How does a helical binder grip a surface of strands and loops, where small greasy patches lie among threonines, charged side chains and exposed backbone? It has to cover the hydrophobic parts without stranding the polar ones. That is the problem facing this 87-residue minibinder, whose target is an L,D-TPase catalytic domain-containing protein from Alphaproteobacteria.

The target sequence, possibly a single domain: MVNLVLTSPTTLMFGTKEYPCATGLGGIKEAKVEGDKATPAGIFGLRYIFYRPDKVETAPSNRLSCRQLTKNDGWCDDPKDPRYNNHIRLPYHARHEKLWREEDDVYDIIVVTTHNSMPVIPNNGSAIFLHVARENYVPTEGCIALSKPDLLEILKGVVPSTQLIVPKL

The starting binder: QKAGFELTPKRERLFIRLLRKLAGMPLGELKIVVKAILSNHVYEEEGRDADPKVIEEIVDALIEALAQGKSPEEAVERMKEKIEELN

Structure prediction before any mutation:
């Protein structure tokens, strides 16, 4: 299998190929907390993919589960809510993100990672995805972001056992 | 245990660049990174997963060289020598 390795705050390797990326404005932290804008250090799996069917012509992977986004898809980021760091359906009563974005393309492709899952620990962070980068690779709020072409290229090669390795940089 | 692979000059340069880029990283963390990238190299070149014990032994040679104050070039040469020794 081939793994993803973050080798700097702006470089993600897949296999032996280097890709420019953006990471959290708060830097790389082992003990991330909700809202600190940090990218968590650790070793994570890739769970499944959301994609915009109106902007991404085909499912990004035939090896990971791919789900088409709808306008009713959200992600709970309220540390006090039982669904913290989980997918939810809108409308939702607790604090959350809408995953269907109108203002930009950053969630055209979302790779859900295993960060803070099974079990989910309140306040240890939420919504740590791989997703599409903003223009000029502006820092994220904790996710790892790549250009849409690069992310699509990577997703052709990932398998369920692929790991995302984020060393303490 | 046989290594069952070799490093091309391109991949030697990759590891040298990597070690220069990650100068200052604690050796424990660097070992994790180099093991992952060497394992990726084996999979890409041989179409199989490397034996973890073989990867560990090869990467330990590189890490030991760095711990002795050797340059990235010297450390990659030690890693290459270890690969050849295990073939």
């Amino acid at each position: 299998m081939v793994n993803l390795v973050l080798t700097s705050p702006t470089t993600l390797m897949f296999g032996t190929k280097e890709y420019p990326c953006a990471t959290g404005l708060g830097g790389i932290k082992e003990a991330k907390v909700e809202g600190d804008k940090a990218t968590p250090a650790g070793i994570f799996g890739l769970r499944y993919i959301f994609y915009r069917p109106d902007k991404v012509e085909t499912a990004p992977s035939n090896r990971l589960s791919c789900r088409q986004l709808t306008k009713n898809d959200g992600w709970c980021d309220d540390p006090k809510d039982p669904r913290y760091n989980n997918h939810i359906r809108l409308p939702y009563h607790a604090r959350h993100e809408k995953l269907w974005r109108e203002e930009d393309d950053v969630y055209d492709i979302i790779v859900v990672t295993t960060h803070n899952s099974m079990p989910v620990i309140p306040n240890n962070g939420s919504a740590i995805f791989l997703h599409v980068a903003r223009e000029n690779y502006v820092p994220t709020e904790g996710c790892i972001a790549l250009s849409k072409p690069d992310l699509l290229e990577i997703l052709k090669g990932v398998v369920p056992s692929t790991q995302l390795i984020v060393p303490k940089l | 245990q046989k290594a069952g692979f070799e490093l091309t000059p391109k991949r030697e340069r990759l590891f040298i660049r990597l070690l220069r880029k990650l100068a200052g990283m604690p050796l424990g963390e660097l070992k994790i990174v180099v093991k992952a990238i060497l394992s990726n190299h084996v999979y890409e070149e041989e179409g199989r997963d490397a034996d973890p014990k073989v990867i560990e032994e090869i990467v330990d040679a590189l890490i030991e060289a760095l711990a002795q104050g050797k340059s990235p070039e010297e450390a990659v040469e030690r890693m290459k020598e270890k690969i050849e020794e295990l073939n």

Every structure and binding verdict here comes from computation, and none from experiment.

At the start, the binder's first helix lies against target T7, M13 and T16, while its second runs from target K168 across V5 to M1 and V2. Each mutant is built on and compared with the parent, the best design so far, and its changes carry forward only if it becomes the new parent.

## N40H

Briefly, what does N40H do to binding? It impairs it badly, by prediction. In the second helix, binder N40 rests against target V2 and G15 and hydrogen-bonds to the backbone of target N3 and G15. With histidine, the binder has no reliable placement, perhaps because the ring is too bulky so close to the target's main chain.

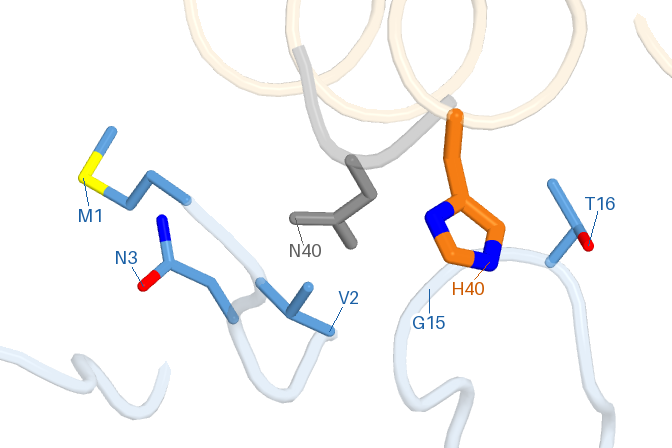
N40H beside target V2, N3 and G15, with the old side chain gray, the new one orange and target residues blue. Dashes in these pictures mark polar contacts in a single prediction; the description keeps to bonds found in a majority of the models.

## R17W/V33F/D49R

Does R17W/V33F/D49R affect how the binder binds? It seems to: predicted binding weakens sharply. In the parent, V33 nestles against target V5 and P167, D49 hydrogen-bonds to the backbone of target M1, and R17 has no steady partner. The mutant's pose is uncertain. Phenylalanine may overfill the valine's space, though any of the three changes could be responsible.

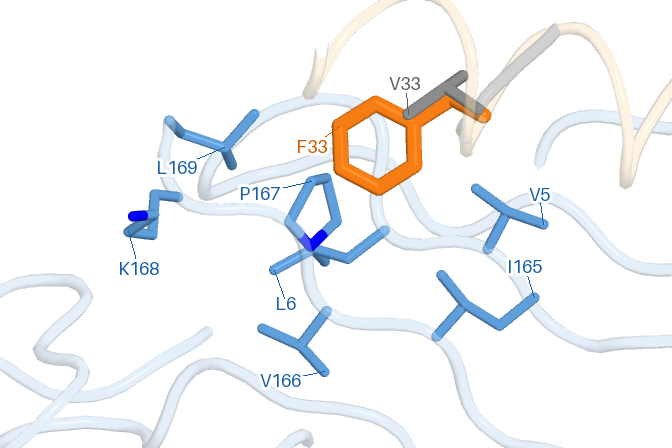
V33F laid onto the parent's pose, near target V5, I165 and P167.

## E29P/E44D

Is E29P/E44D an upgrade or a downgrade for binding? A large predicted downgrade. Binder E29 hydrogen-bonds to the backbone of target K168, and binder E44 to both the backbone and side chain of target T16. No dependable arrangement emerges for the mutant. Proline could disturb the second helix and aspartate could fall short of the threonine, but their effects are not separated.

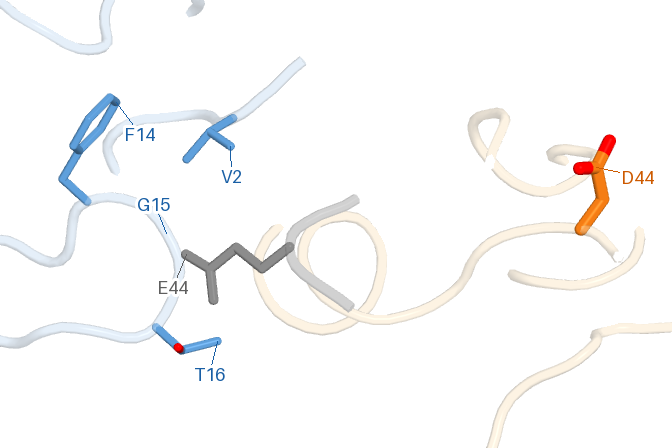
E44D laid onto the parent's pose, beside target G15 and T16.

## I16A/K21Q/E57R

What does I16A/K21Q/E57R do to binding? It improves it in the model, making this the new parent. In the first helix, K21 hydrogen-bonds to target T11 and forms a salt bridge with target E18. Glutamine trades these for a hydrogen bond to the backbone of target T7, and binder L18 gains contact with target M13. The neutral amide may let the helix settle more snugly. Binder positions 16 and 57 make no steady contact before or after, yet they may share the credit.

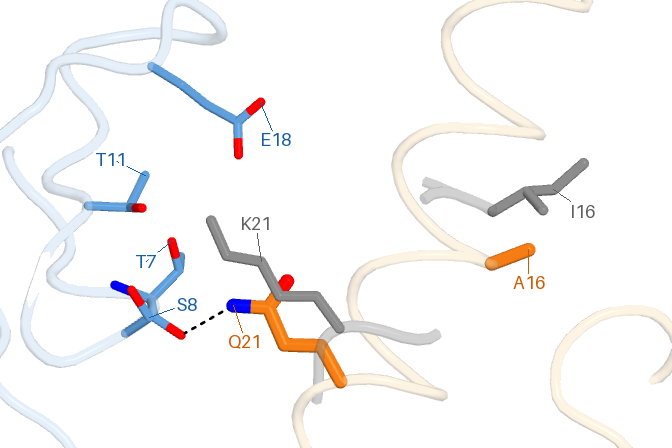
K21Q and I16A, with target T7, S8, T11 and E18.

## L18I/E29N/D49Y

Does L18I/E29N/D49Y make a difference to binding? Apparently so: modelled binding is much weaker. The parent's L18 lies against target T7 and M13, while its E29 and D49 bond to the backbone of target K168 and M1, respectively. The mutant cannot be placed with confidence. Altered branching, a shorter reach and a bulky ring could each disturb one of these contacts.

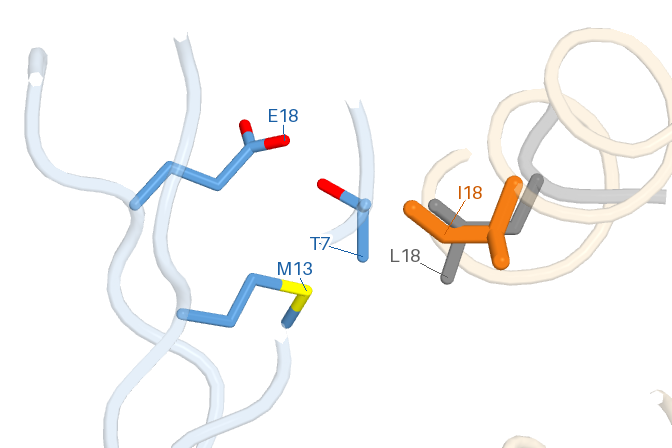
L18I near target T7, M13 and E18.

## E46K/Q68E

For binding, is E46K/Q68E a step up or down? A long step down, as computed. Neither binder E46 in the second helix nor Q68 in the third touches the target steadily, yet the mutant lacks a convincing pose. The contacts do not explain this result.

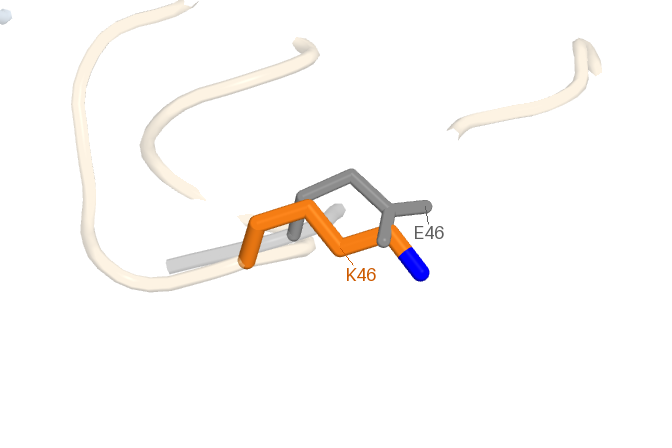
E46K, with no target residue close enough to draw.

## Q21H/N40S/Y43L

In short, how does binding fare with Q21H/N40S/Y43L? It is predicted to suffer greatly. The parent's Q21 and N40 both hydrogen-bond to target backbone, and its Y43 covers target M1 and V2. Where the mutant sits is unclear. Losing the glutamine's bond or the tyrosine's broad face might matter, but no single change can be blamed.

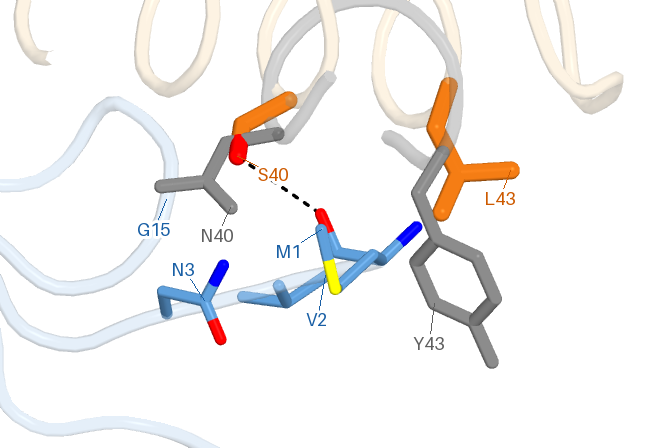
N40S and Y43L beside target M1, V2, N3 and G15.

## E44M

Does E44M alter binding? It seems to: expected binding falls steeply. Binder E44 lies against target G15 and T16, accepting hydrogen bonds from the threonine's backbone and hydroxyl. Methionine has similar reach but no carboxylate, and the predicted complex becomes unreliable. Because this change comes alone, it suggests that the spot needs a polar partner.

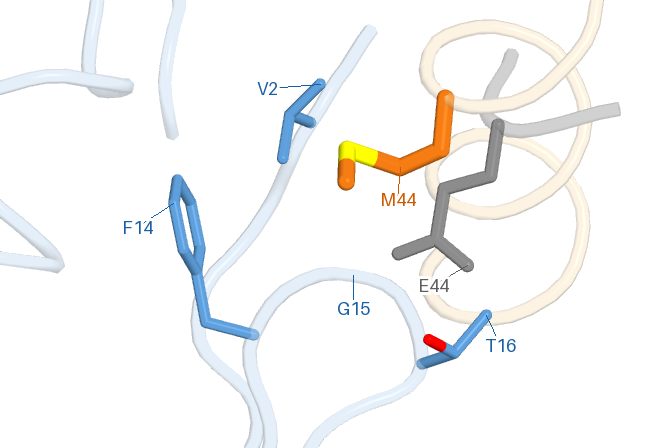
E44M next to target F14, G15 and T16.

## L22E/I32L

Is L22E/I32L an upgrade or a downgrade? For predicted binding, a severe downgrade. In the parent, L22 only grazes target T7 and L169, and binder I32 brushes target I43 and I165. The mutant finds no trustworthy pose. A charge at this partly greasy edge may be costly, or the binder's own packing may suffer, but such light contacts settle little.

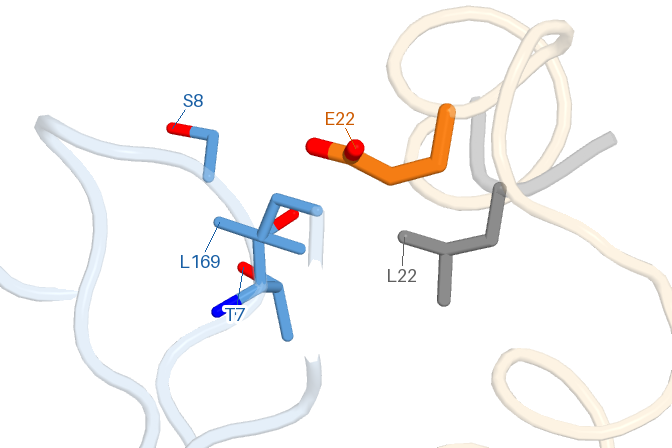
L22E near target T7, S8 and L169.

## R11A/E46K

Briefly, what does R11A/E46K do to binding? It improves it, by prediction, and this mutant becomes the parent. Binder R11 leans on and hydrogen-bonds to target T16, whereas alanine has no steady contact, so that bond appears dispensable. Binder position 46 stays out of contact, leaving the gain unexplained. E46K also appears in the much poorer E46K/Q68E mutant, so it is no guarantee of improvement, and neither change is tested alone.

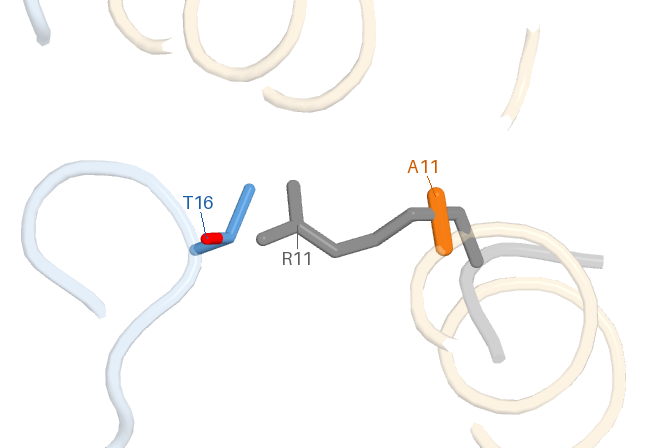
R11A beside target T16.

## E29A/H41Q

Does E29A/H41Q affect binding? It appears to: computed binding drops a long way. Alanine gives up binder E29's packing and backbone hydrogen bond with target K168, while binder Q41 presses on target T16, which histidine only skims. The first helix also loses contacts: L14 with target T16, L18 with target M13, and Q21 with target T7. The glutamate may help hold the binder in register, or the new glutamine may shift it.

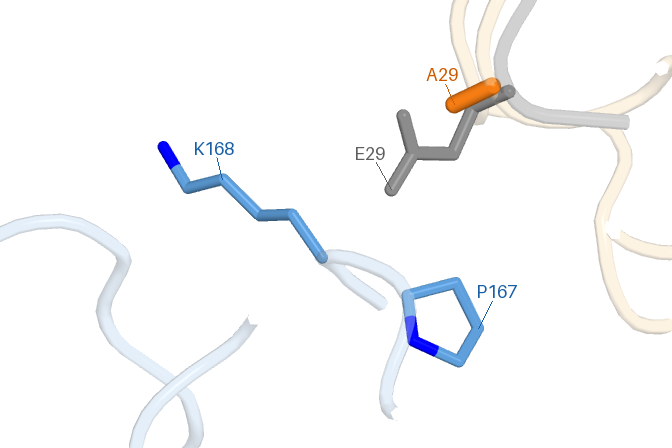
E29A beside target P167 and K168.

## Q21A/A36Q/N40Q

Is Q21A/A36Q/N40Q a gain or a loss for binding? A heavy loss in the model. Alanine cannot make binder Q21's side-chain bond to target T7. The glutamines add bulk at binder A36, close to target V5 and I165, and at binder N40, against target V2 and G15. Crowding is plausible, but the mutant's placement is too doubtful to show it.

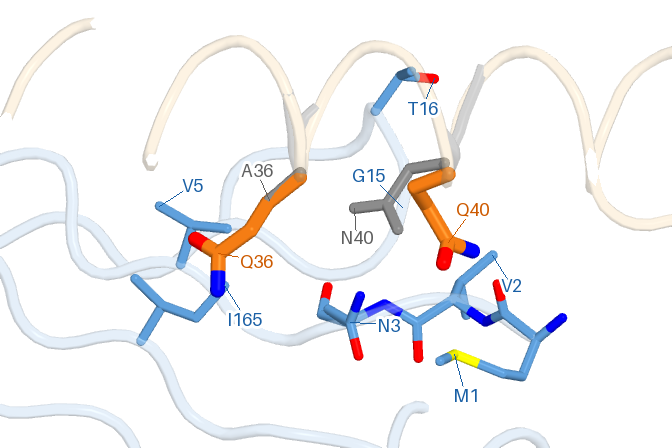
N40Q and A36Q laid onto the parent's pose, near target V2, V5, G15 and I165.

## N40G

What does N40G do to binding? It improves predicted binding and gives the new parent. Glycine forfeits the asparagine's hydrogen bonds to the backbone of target N3 and G15, and only lightly meets target V2 and G15. Taken with N40H, this suggests that room matters more here than those bonds. Serine is small too, but its poor showing comes with two other changes.

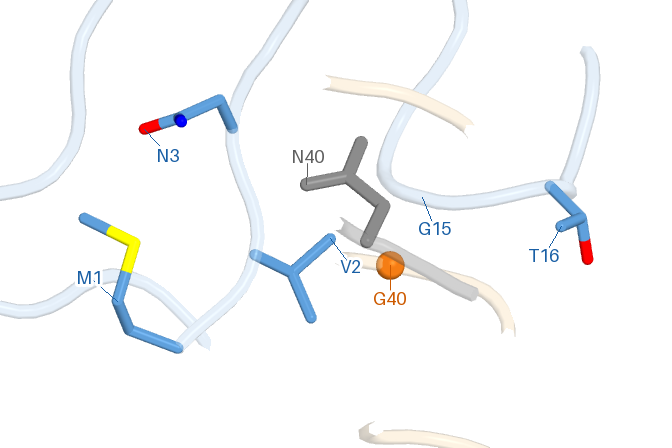
N40G beside target V2, N3 and G15.

## I37Q/Y43E

Does I37Q/Y43E influence binding? It seems to: modelled binding weakens greatly. Binder I37 sits against target M13, and binder Y43 against target M1 and V2. With polar replacements, no clear binding arrangement is found. These greasy target residues probably prefer hydrophobic cover, though each change's share is unknown.

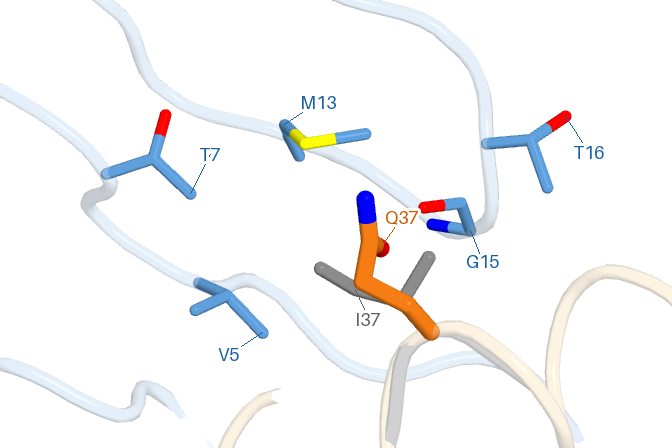
I37Q laid onto the parent's pose, near target V5, T7 and M13.

## A36V

For binding, is A36V an upgrade or a downgrade? A large predicted downgrade. Binder A36 scarcely reaches target V5 and I165, whereas valine packs against both. More hydrophobic contact is therefore not automatically better. The branched side chain may prop the surfaces apart, and valine also suits a helix less well than alanine.

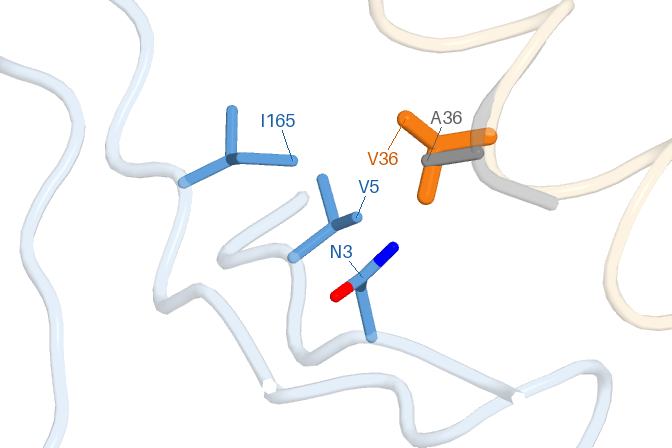
A36V beside target N3, V5 and I165.

## The resulting design

Which design comes out best? The one carrying R11A/I16A/K21Q/N40G/E46K/E57R, which is predicted to bind far better than the start. Its interface is modelled with confidence and includes a salt bridge, absent at the start, between binder R17 and target E18.

Its sequence: QKAGFELTPKAERLFARLLRQLAGMPLGELKIVVKAILSGHVYEEKGRDADPKVIERIVDALIEALAQGKSPEEAVERMKEKIEELN

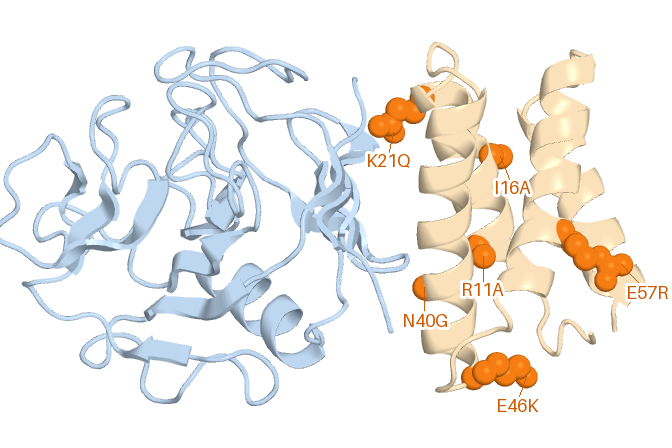
The whole final complex, with the target pale blue, the binder pale orange and side chains that differ from the start as orange spheres.

What does this target want from a binder? The predictions favor hydrophobic cover from binder L14, L18 and I37 around target M13, from binder M25 and V33 at target P167, and from binder Y43 over target M1 and V2. They also favor polar side chains that reach exposed backbone: binder Q21, E29, E44 and D49 pair with target T7, K168, T16 and M1, respectively. The case for E44 is the most direct, since the others are changed only in combinations.

What should a binder avoid? The predictions argue against bulk at binder positions 36 and 40, where alanine and glycine fare best among the residues tried, and against replacing the glutamate at 44 with methionine. Less certainly, they disfavor polar replacements at 22, 37 and 43. Overall they point to a second helix that lies close to the target, with small residues where the fit is tight and hydrogen bonds near both ends.